Interviewer: A tryptophan stands out on one helix of this site, a mostly helical patch of a primase C-terminal domain-containing protein from Gammaproteobacteria. The target sequence is: MFERARLWAYKAIRQGWPDYPEWLAACVDRASGYNAQFAQPLPANEVRHTAKSIAKWTHQHLSPAGFR

The binder is a nanobody, numbered sequentially rather than by an antibody scheme, and starts as: QVQLQESGGGLVQPGGSLRLSCAASGFISSISAYRWYRQAPGEEREFVAFIMSFTGISNYADSVKGRFTISRDNGKNTLYLQMNSLKPEDTAVYFCVAVDEFFRKSWGQGTQVTVSS

The predicted pose of the binder on its target:
């Protein structure tokens, strides 16, 4: 589940670059959608925590300003 | 592939309210977010609000916080913008925008909102 969200984030951030609050919201939304597909979804706070980590890292390392 | 049709624009006095609607059709399953943008004559398009399709997480431009509310109708492919306490500076063409999972945008044709006494 979080591997899917992470791989999506790498592709998505290169196609369009929103401000960080919108990027965070997008990562939470995508991870939550993937999580809901499991028979026993993870708790929402765990999903949100992981999505925040993905959003922070990708924004810092793959943004136009820090793109490398 | 996604078609967007705005409605609900018009002329209103300062302090008044309007509710904009945006009907989405076509390949809507790929849409991850909806946005409202606006453009006044001679100005660049300005972000107004977004709402995420799955979680409903939303946010607003500072200029409209507390006055505007973005929402969606569950089970219908309709986006709304409730605009309260309207000011002359809110005068613009308002665009509904669908954003796919890779932030590619599909734009509606726009609806005019005019706030004047």
């Amino acid at each position: 589940m979080f591997e899917r969200a992470r791989l999506w984030a790498y592709k998505a951030i290169r196609q369009g670059w929103p401000d960080y609050p919108e990027w965070l919201a997008a990562c939470v939304d995508r991870a939550s959608g993937y999580n809901a597909q499991f028979a026993q979804p993870l708790p929402a706070n765990e999903v949100r925590h992981t999505a925040k980590s993905i959003a922070k890292w990708t924004h810092q390392h793959l943004s136009p300003a820090g793109f490398r | 592939q996604v078609q967007l049709q705005e409605s609900g624009g018009g002329l209103v006095q300062p302090g008044g309210s309007l509710r904009l609607s945006c009907a989405a059709s076509g390949f809507i399953s790929s849409i991850s977010a909806y946005r409202w943008y606006r453009q006044a004559p001679g100005e660049e398009r300005e972000f107004v609000a977004f709402i995420m399709s799955f979680t409903g997480i939303s946010n607003y431009a500072d200029s409209v916080k507390g006055r505007f509310t973005i929402s969606r109708d569950n089970g219908k492919n309709t986006l709304y913008l409730q605009m309260n306490s309207l000011k002359p500076e809110d005068t613009a063409v308002y665009f509904c925008v669908a954003v796919d999972e890779f932030f590619r945008k599909s734009w509606g044709q726009g609806t005019q909102v005019t706030v004047s006494s």

How do they meet?

Designer: Every structure and binding change here is computed, not measured. The binder's CDR2 lies along the target helix bearing Ala25, Ala26 and Asp29. CDR3 reaches that tryptophan, Trp8, and the binder's Arg35 forms a salt bridge with the target's Glu22.

Interviewer: The first trial swaps the binder's Ser53 to Ala. The serine only grazes the target's Asp29. True or false: predicted binding changes very little.

Designer: True. Alanine grazes Asp29 too, so the hydroxyl probably contributes little. The starting sequence remains the best design so far.

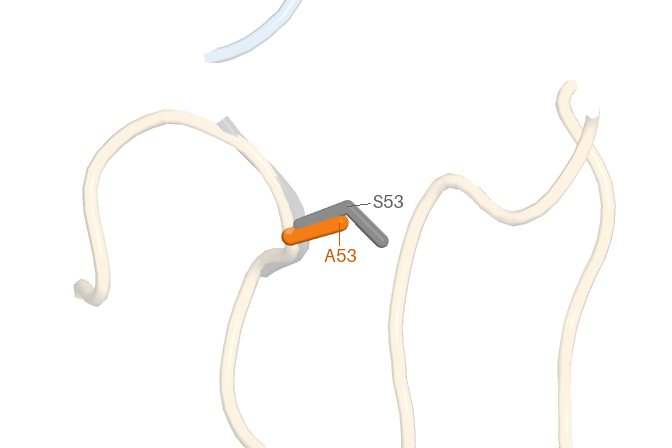
Ser53 to Ala, with no target residue close enough to draw; close-ups show old side chains in gray, new ones in orange and target residues in blue. Throughout, dashed lines are the polar contacts of just the one model drawn; the discussion ignores those that don't recur across predictions.

Interviewer: Next come Phe50 to His and Phe54 to Val. Phe50 rests against the target's Glu22 and Ala25, while Phe54 covers its Ser32 and Gly33 and makes a backbone hydrogen bond to Asp29. Does this at least match the best design so far?

Designer: No, it is predicted to fall short and is dropped. The modelled position is too uncertain to read contacts. Histidine is more polar and valine smaller, so either could weaken the packing.

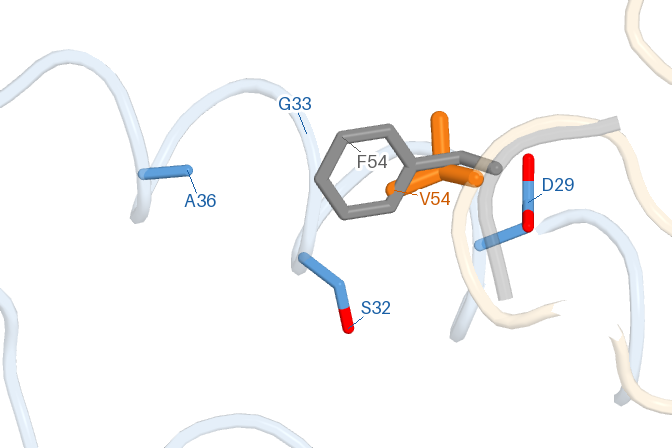
Phe54 to Val, beside the target's Asp29, Ser32, Gly33 and Ala36.

Interviewer: The binder's Met52 lies over the target's Ala25, Ala26 and Asp29. Is Met52 to Gly tighter or looser?

Designer: Looser, by prediction, with no reliable placement, so methionine stays. Alanines leave a low, nonpolar stretch on a helix, and glycine probably leaves it uncovered.

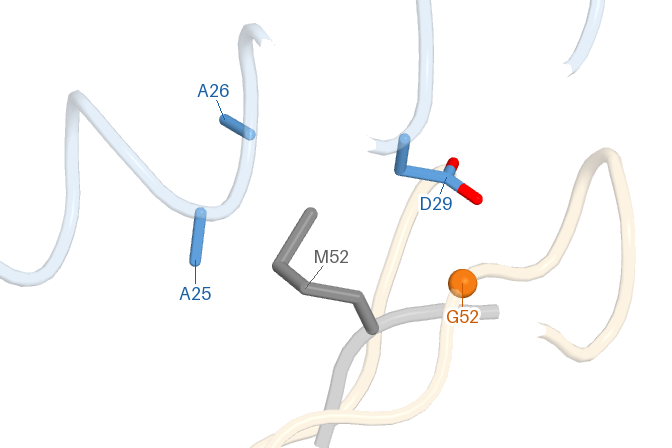
Met52 to Gly, with the target's Ala25, Ala26 and Asp29.

Interviewer: In CDR1, the binder's Ser32 just brushes the target's Asp29 and Arg30, and Ala33 makes no lasting contact. What would you expect from Ser32 to Phe with Ala33 to Tyr?

Designer: Expect stronger binding; this becomes the best design so far. Phe32 nestles against the target's Trp8, Ala26, Asp29 and Arg30, while Tyr33 leans on Glu22 and hydrogen bonds to it. The binder's Phe102 loses touch with Ala12, and Phe103 with Ala26. The new rings seem to more than compensate by filling unused space, though I can't divide the credit.

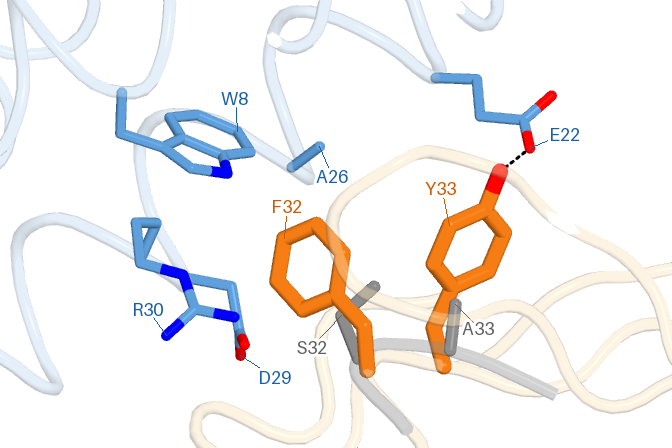
Ser32 to Phe and Ala33 to Tyr, with the target's Trp8, Glu22, Ala26, Asp29 and Arg30.

Interviewer: Now Met52 to Phe with Phe103 to Leu. Met52 covers the alanine pair, and Phe103 sits among the target's Ala12, Gly16, Pro18 and Trp23. True or false: predicted binding hardly moves.

Designer: False; it deteriorates sharply, and neither swap is kept. No dependable arrangement emerges. Leucine may fill the space beside Pro18 and Trp23 less well than a flat ring, but this trial can't separate the swaps.

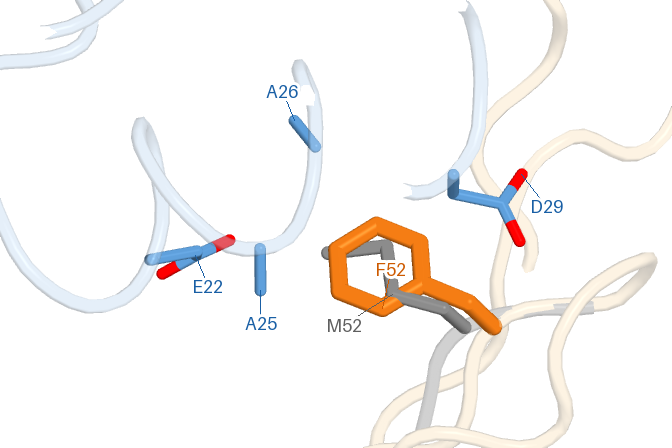
Met52 to Phe, near the target's Glu22, Ala25, Ala26 and Asp29.

Interviewer: Take Phe50 to Arg, replacing the ring against the target's Glu22 and Ala25. Does that clear the bar set by the best design so far?

Designer: No, it is predicted to fall far short, without a trustworthy pose. Arginine might seem a natural partner for Glu22, but the binder's Arg35 already pairs with it. Another positive charge probably can't replace the ring's packing, so Phe50 stays.

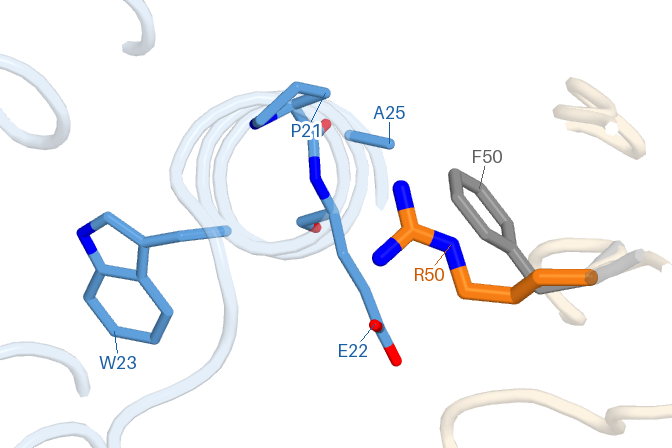
Phe50 to Arg, laid onto the earlier design's pose, with the target's Pro21, Glu22, Trp23 and Ala25.

Interviewer: How about Met52 to Gln with Ser53 to Ala? The methionine touches the target's Ala25, Ala26 and Asp29, and the serine skims Asp29. Tighter or looser?

Designer: Much looser in the prediction, with unresolved contacts, so both are discarded. Ala53 makes little difference in the starting design, which points toward glutamine. It is about methionine's length, but its polar amide is presumably a poor cover for alanines.

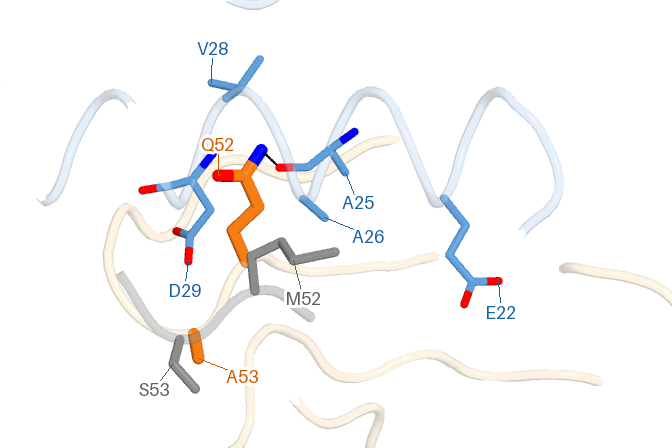
Met52 to Gln and Ser53 to Ala, with the target's Glu22, Ala25, Ala26, Val28 and Asp29.

Interviewer: The binder's Glu101 lies against the target's Arg30, forms a salt bridge with it, and hydrogen bonds through the backbone to Trp8. What should I expect from Glu101 to Ala?

Designer: Expect stronger binding, making this the best design so far. The Arg30 contacts go, the backbone bond survives, and the binder's Phe102 gains contact with Trp8 and Ala12. Exposed salt bridges often earn little because water competes for both charges, and the smaller residue may let the loop settle closer.

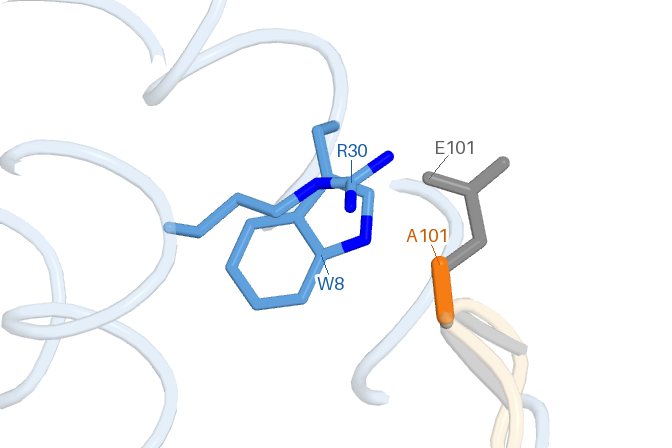
Glu101 to Ala, with the target's Trp8 and Arg30.

Interviewer: Then Gly56 to Asn with Phe103 to Pro. Gly56 is at the fringe of the target's Asp29, and Phe103 contacts Ala12, Gly16, Pro18 and Trp23. True or false: predicted binding stays about level.

Designer: False; it drops steeply, the placement is uncertain, and both swaps are dropped. Proline removes the aromatic ring and constrains the backbone, while losing glycine could strain CDR2. Either might be responsible.

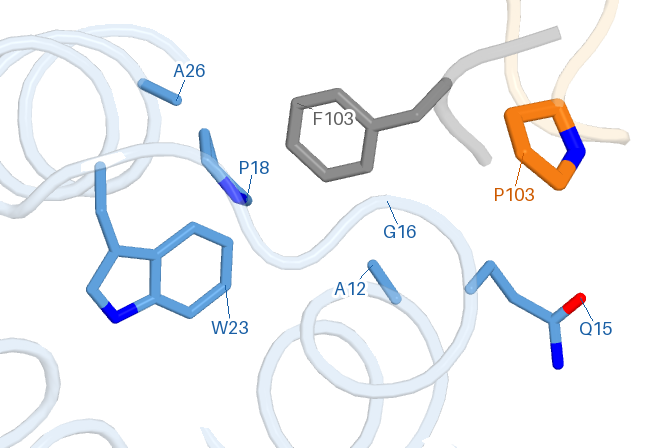
Phe103 to Pro, laid onto the earlier design's pose, with the target's Ala12, Gln15, Gly16, Pro18, Trp23 and Ala26.

Interviewer: Phe50 to Asn also changes the residue against the target's Glu22 and Ala25. Is it at least as good as the best design so far?

Designer: No, it is predicted to be far weaker and is set aside. There is no clear pose to inspect, but a short, polar side chain plausibly can't supply phenylalanine's broad nonpolar face.

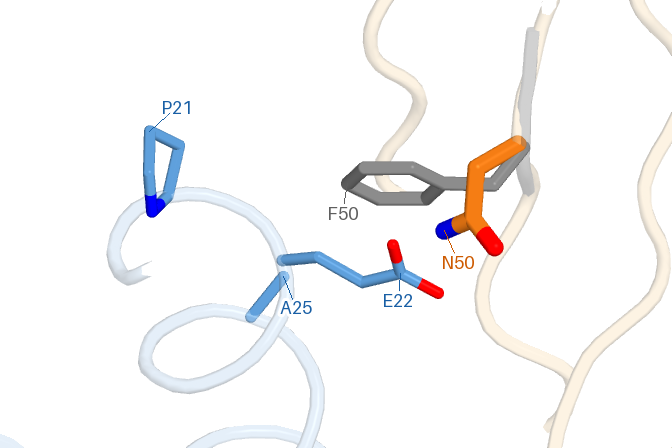
Phe50 to Asn, laid onto the earlier design's pose, with the target's Pro21, Glu22 and Ala25.

Interviewer: Consider Phe32 to Leu with Tyr33 to Asn. Phe32 meets the target's Trp8, Ala26, Asp29 and Arg30, and Tyr33 hydrogen bonds to Glu22. Tighter or looser?

Designer: Far looser, as modelled, so the rings stay. Leu32 keeps Ala26 and Arg30 but loses Trp8 and Asp29. Asn33 scarcely reaches Glu22, and the hydrogen bond disappears. Both replacements look too short, though their separate costs are unknown.

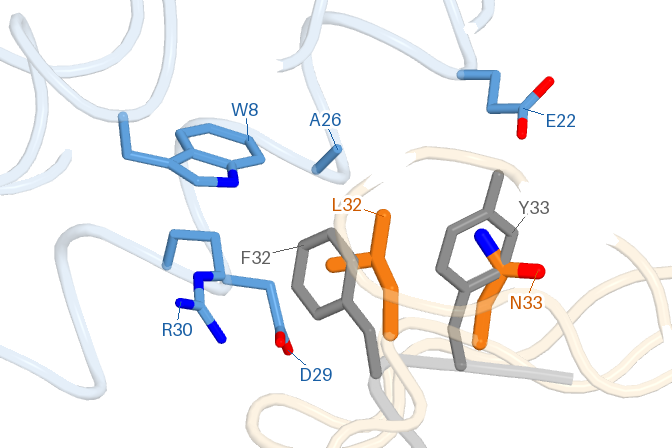
Phe32 to Leu and Tyr33 to Asn, with the target's Trp8, Glu22, Ala26, Asp29 and Arg30.

Interviewer: Met52 covers the target's alanine pair, and Ala101 holds the backbone bond to Trp8. What do you expect from Met52 to Gly with Ala101 to Ile?

Designer: Expect much weaker binding; neither carries forward. The contacts can't be read reliably. Gly52 is already unfavorable alone in the starting design, so it may explain much of this, leaving isoleucine's effect unclear.

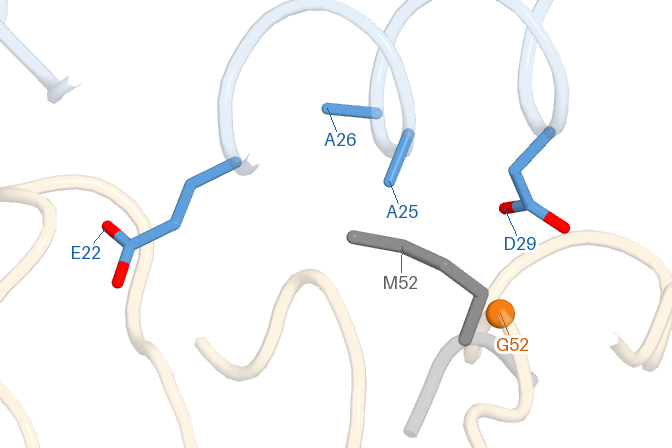
Met52 to Gly, near the target's Glu22, Ala25, Ala26 and Asp29.

Interviewer: Now Phe32 to Ile with Phe50 to Met. One ring lies by the target's Trp8 and Arg30, the other by Glu22 and Ala25. True or false: predicted binding changes little.

Designer: False; it worsens greatly, with no convincing pose, and both rings are retained. The replacements are hydrophobic, which suggests that shape also matters at one or both positions.

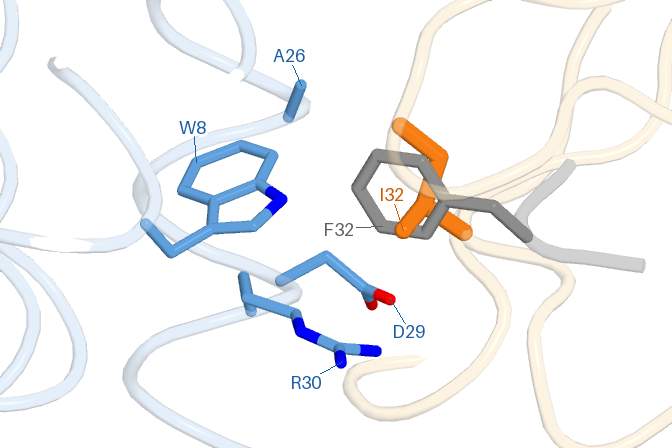
Phe32 to Ile, with the target's Trp8, Ala26, Asp29 and Arg30.

Interviewer: Tyr33 rests on the target's Glu22 and hydrogen bonds to it. Does Tyr33 to Trp measure up to the best design so far?

Designer: No, it is predicted to miss by a wide margin, so tyrosine stays. With the pose unsettled, I can only infer that tryptophan is too bulky or can't put its hydrogen bond donor where tyrosine's hydroxyl sits.

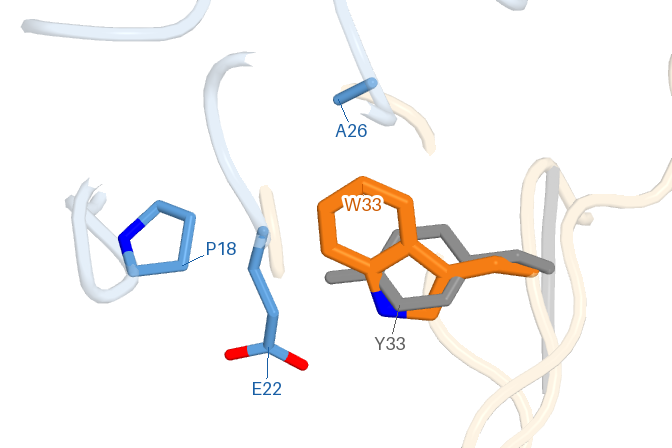
Tyr33 to Trp, with the target's Pro18, Glu22 and Ala26.

Interviewer: Take Phe54 to Met with Phe102 to Leu. Phe54 bonds through its backbone to the target's Asp29 and spans Ser32, Gly33 and Ala36. Phe102 touches Trp8, Lys11, Ala12 and Gln15. Tighter or looser?

Designer: The prediction is much looser, with no well-defined complex, and the pair is dropped. Flat rings may suit these helical surfaces better than aliphatic chains, but I can't say which loss matters more.

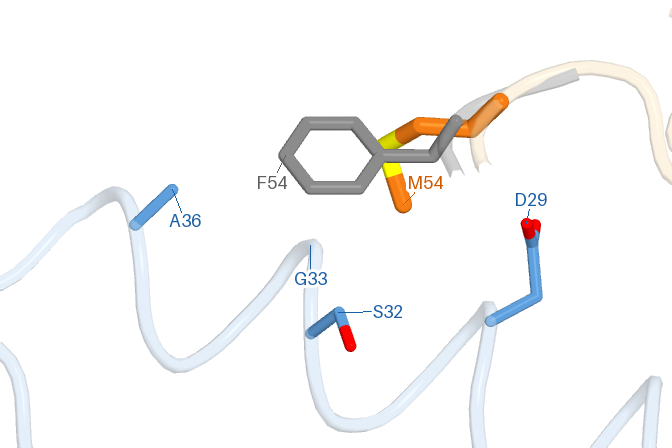
Phe54 to Met, with the target's Asp29, Ser32, Gly33 and Ala36.

Interviewer: And Met52 to Phe with Ser53 to Leu? Met52 sits on the target's Ala25, Ala26 and Asp29, and Ser53 brushes Asp29. What would you expect?

Designer: Expect stronger binding; this is now the best design so far. Phe52 touches the same residues as methionine, and Leu53 still only skims Asp29, so the contacts don't explain the gain. A rigid ring may cover the alanines better, but neither swap is isolated. The result does cast suspicion on Leu103 in the earlier trial containing Phe52.

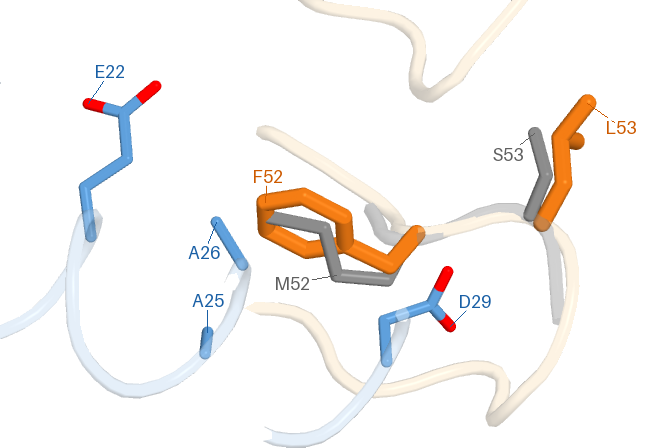
Met52 to Phe and Ser53 to Leu, with the target's Glu22, Ala25, Ala26 and Asp29.

Interviewer: Which design is best overall?

Designer: That one, carrying Phe32, Tyr33, Phe52, Leu53 and Ala101. It is predicted to bind far better than the start, with moderate confidence in the modelled interface. Its sequence is: QVQLQESGGGLVQPGGSLRLSCAASGFISSIFYYRWYRQAPGEEREFVAFIFLFTGISNYADSVKGRFTISRDNGKNTLYLQMNSLKPEDTAVYFCVAVDAFFRKSWGQGTQVTVSS

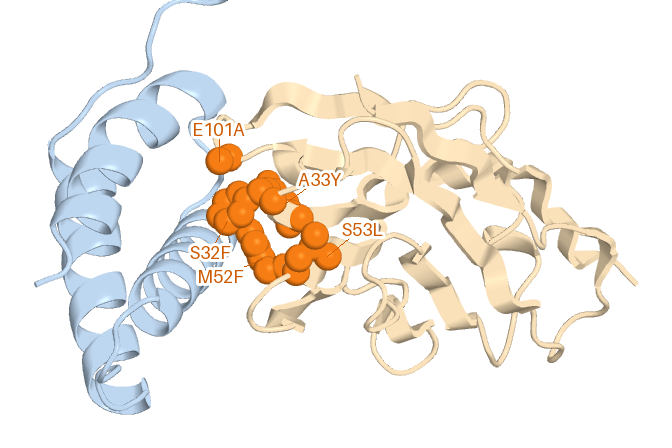
The final complex, with the target pale blue, the binder pale orange and side chains that differ from the start as orange spheres.

Interviewer: So what does this target want from a binder?

Designer: The predictions favor aromatic rings over its small helical residues. That means binder Phe50 and Phe52 around the target's Ala25, Phe54 over Gly33, Phe32 and Phe102 beside Trp8, and Phe103 against Pro18 and Trp23, though much of that evidence comes from paired swaps. Binder Tyr33 and Arg35 supply polar partners for the target's Glu22. Thr55 hydrogen bonds to Asp29 and Ile57 covers Val28, although neither is varied, nor is Arg35.

At binder position 101, the predictions prefer a small alanine that keeps the backbone bond over a salt-bridging glutamate, while 53 seems tolerant. They argue against polar or charged residues at 50, glycine or glutamine at 52, tryptophan at 33, and trading the interface rings for aliphatic side chains.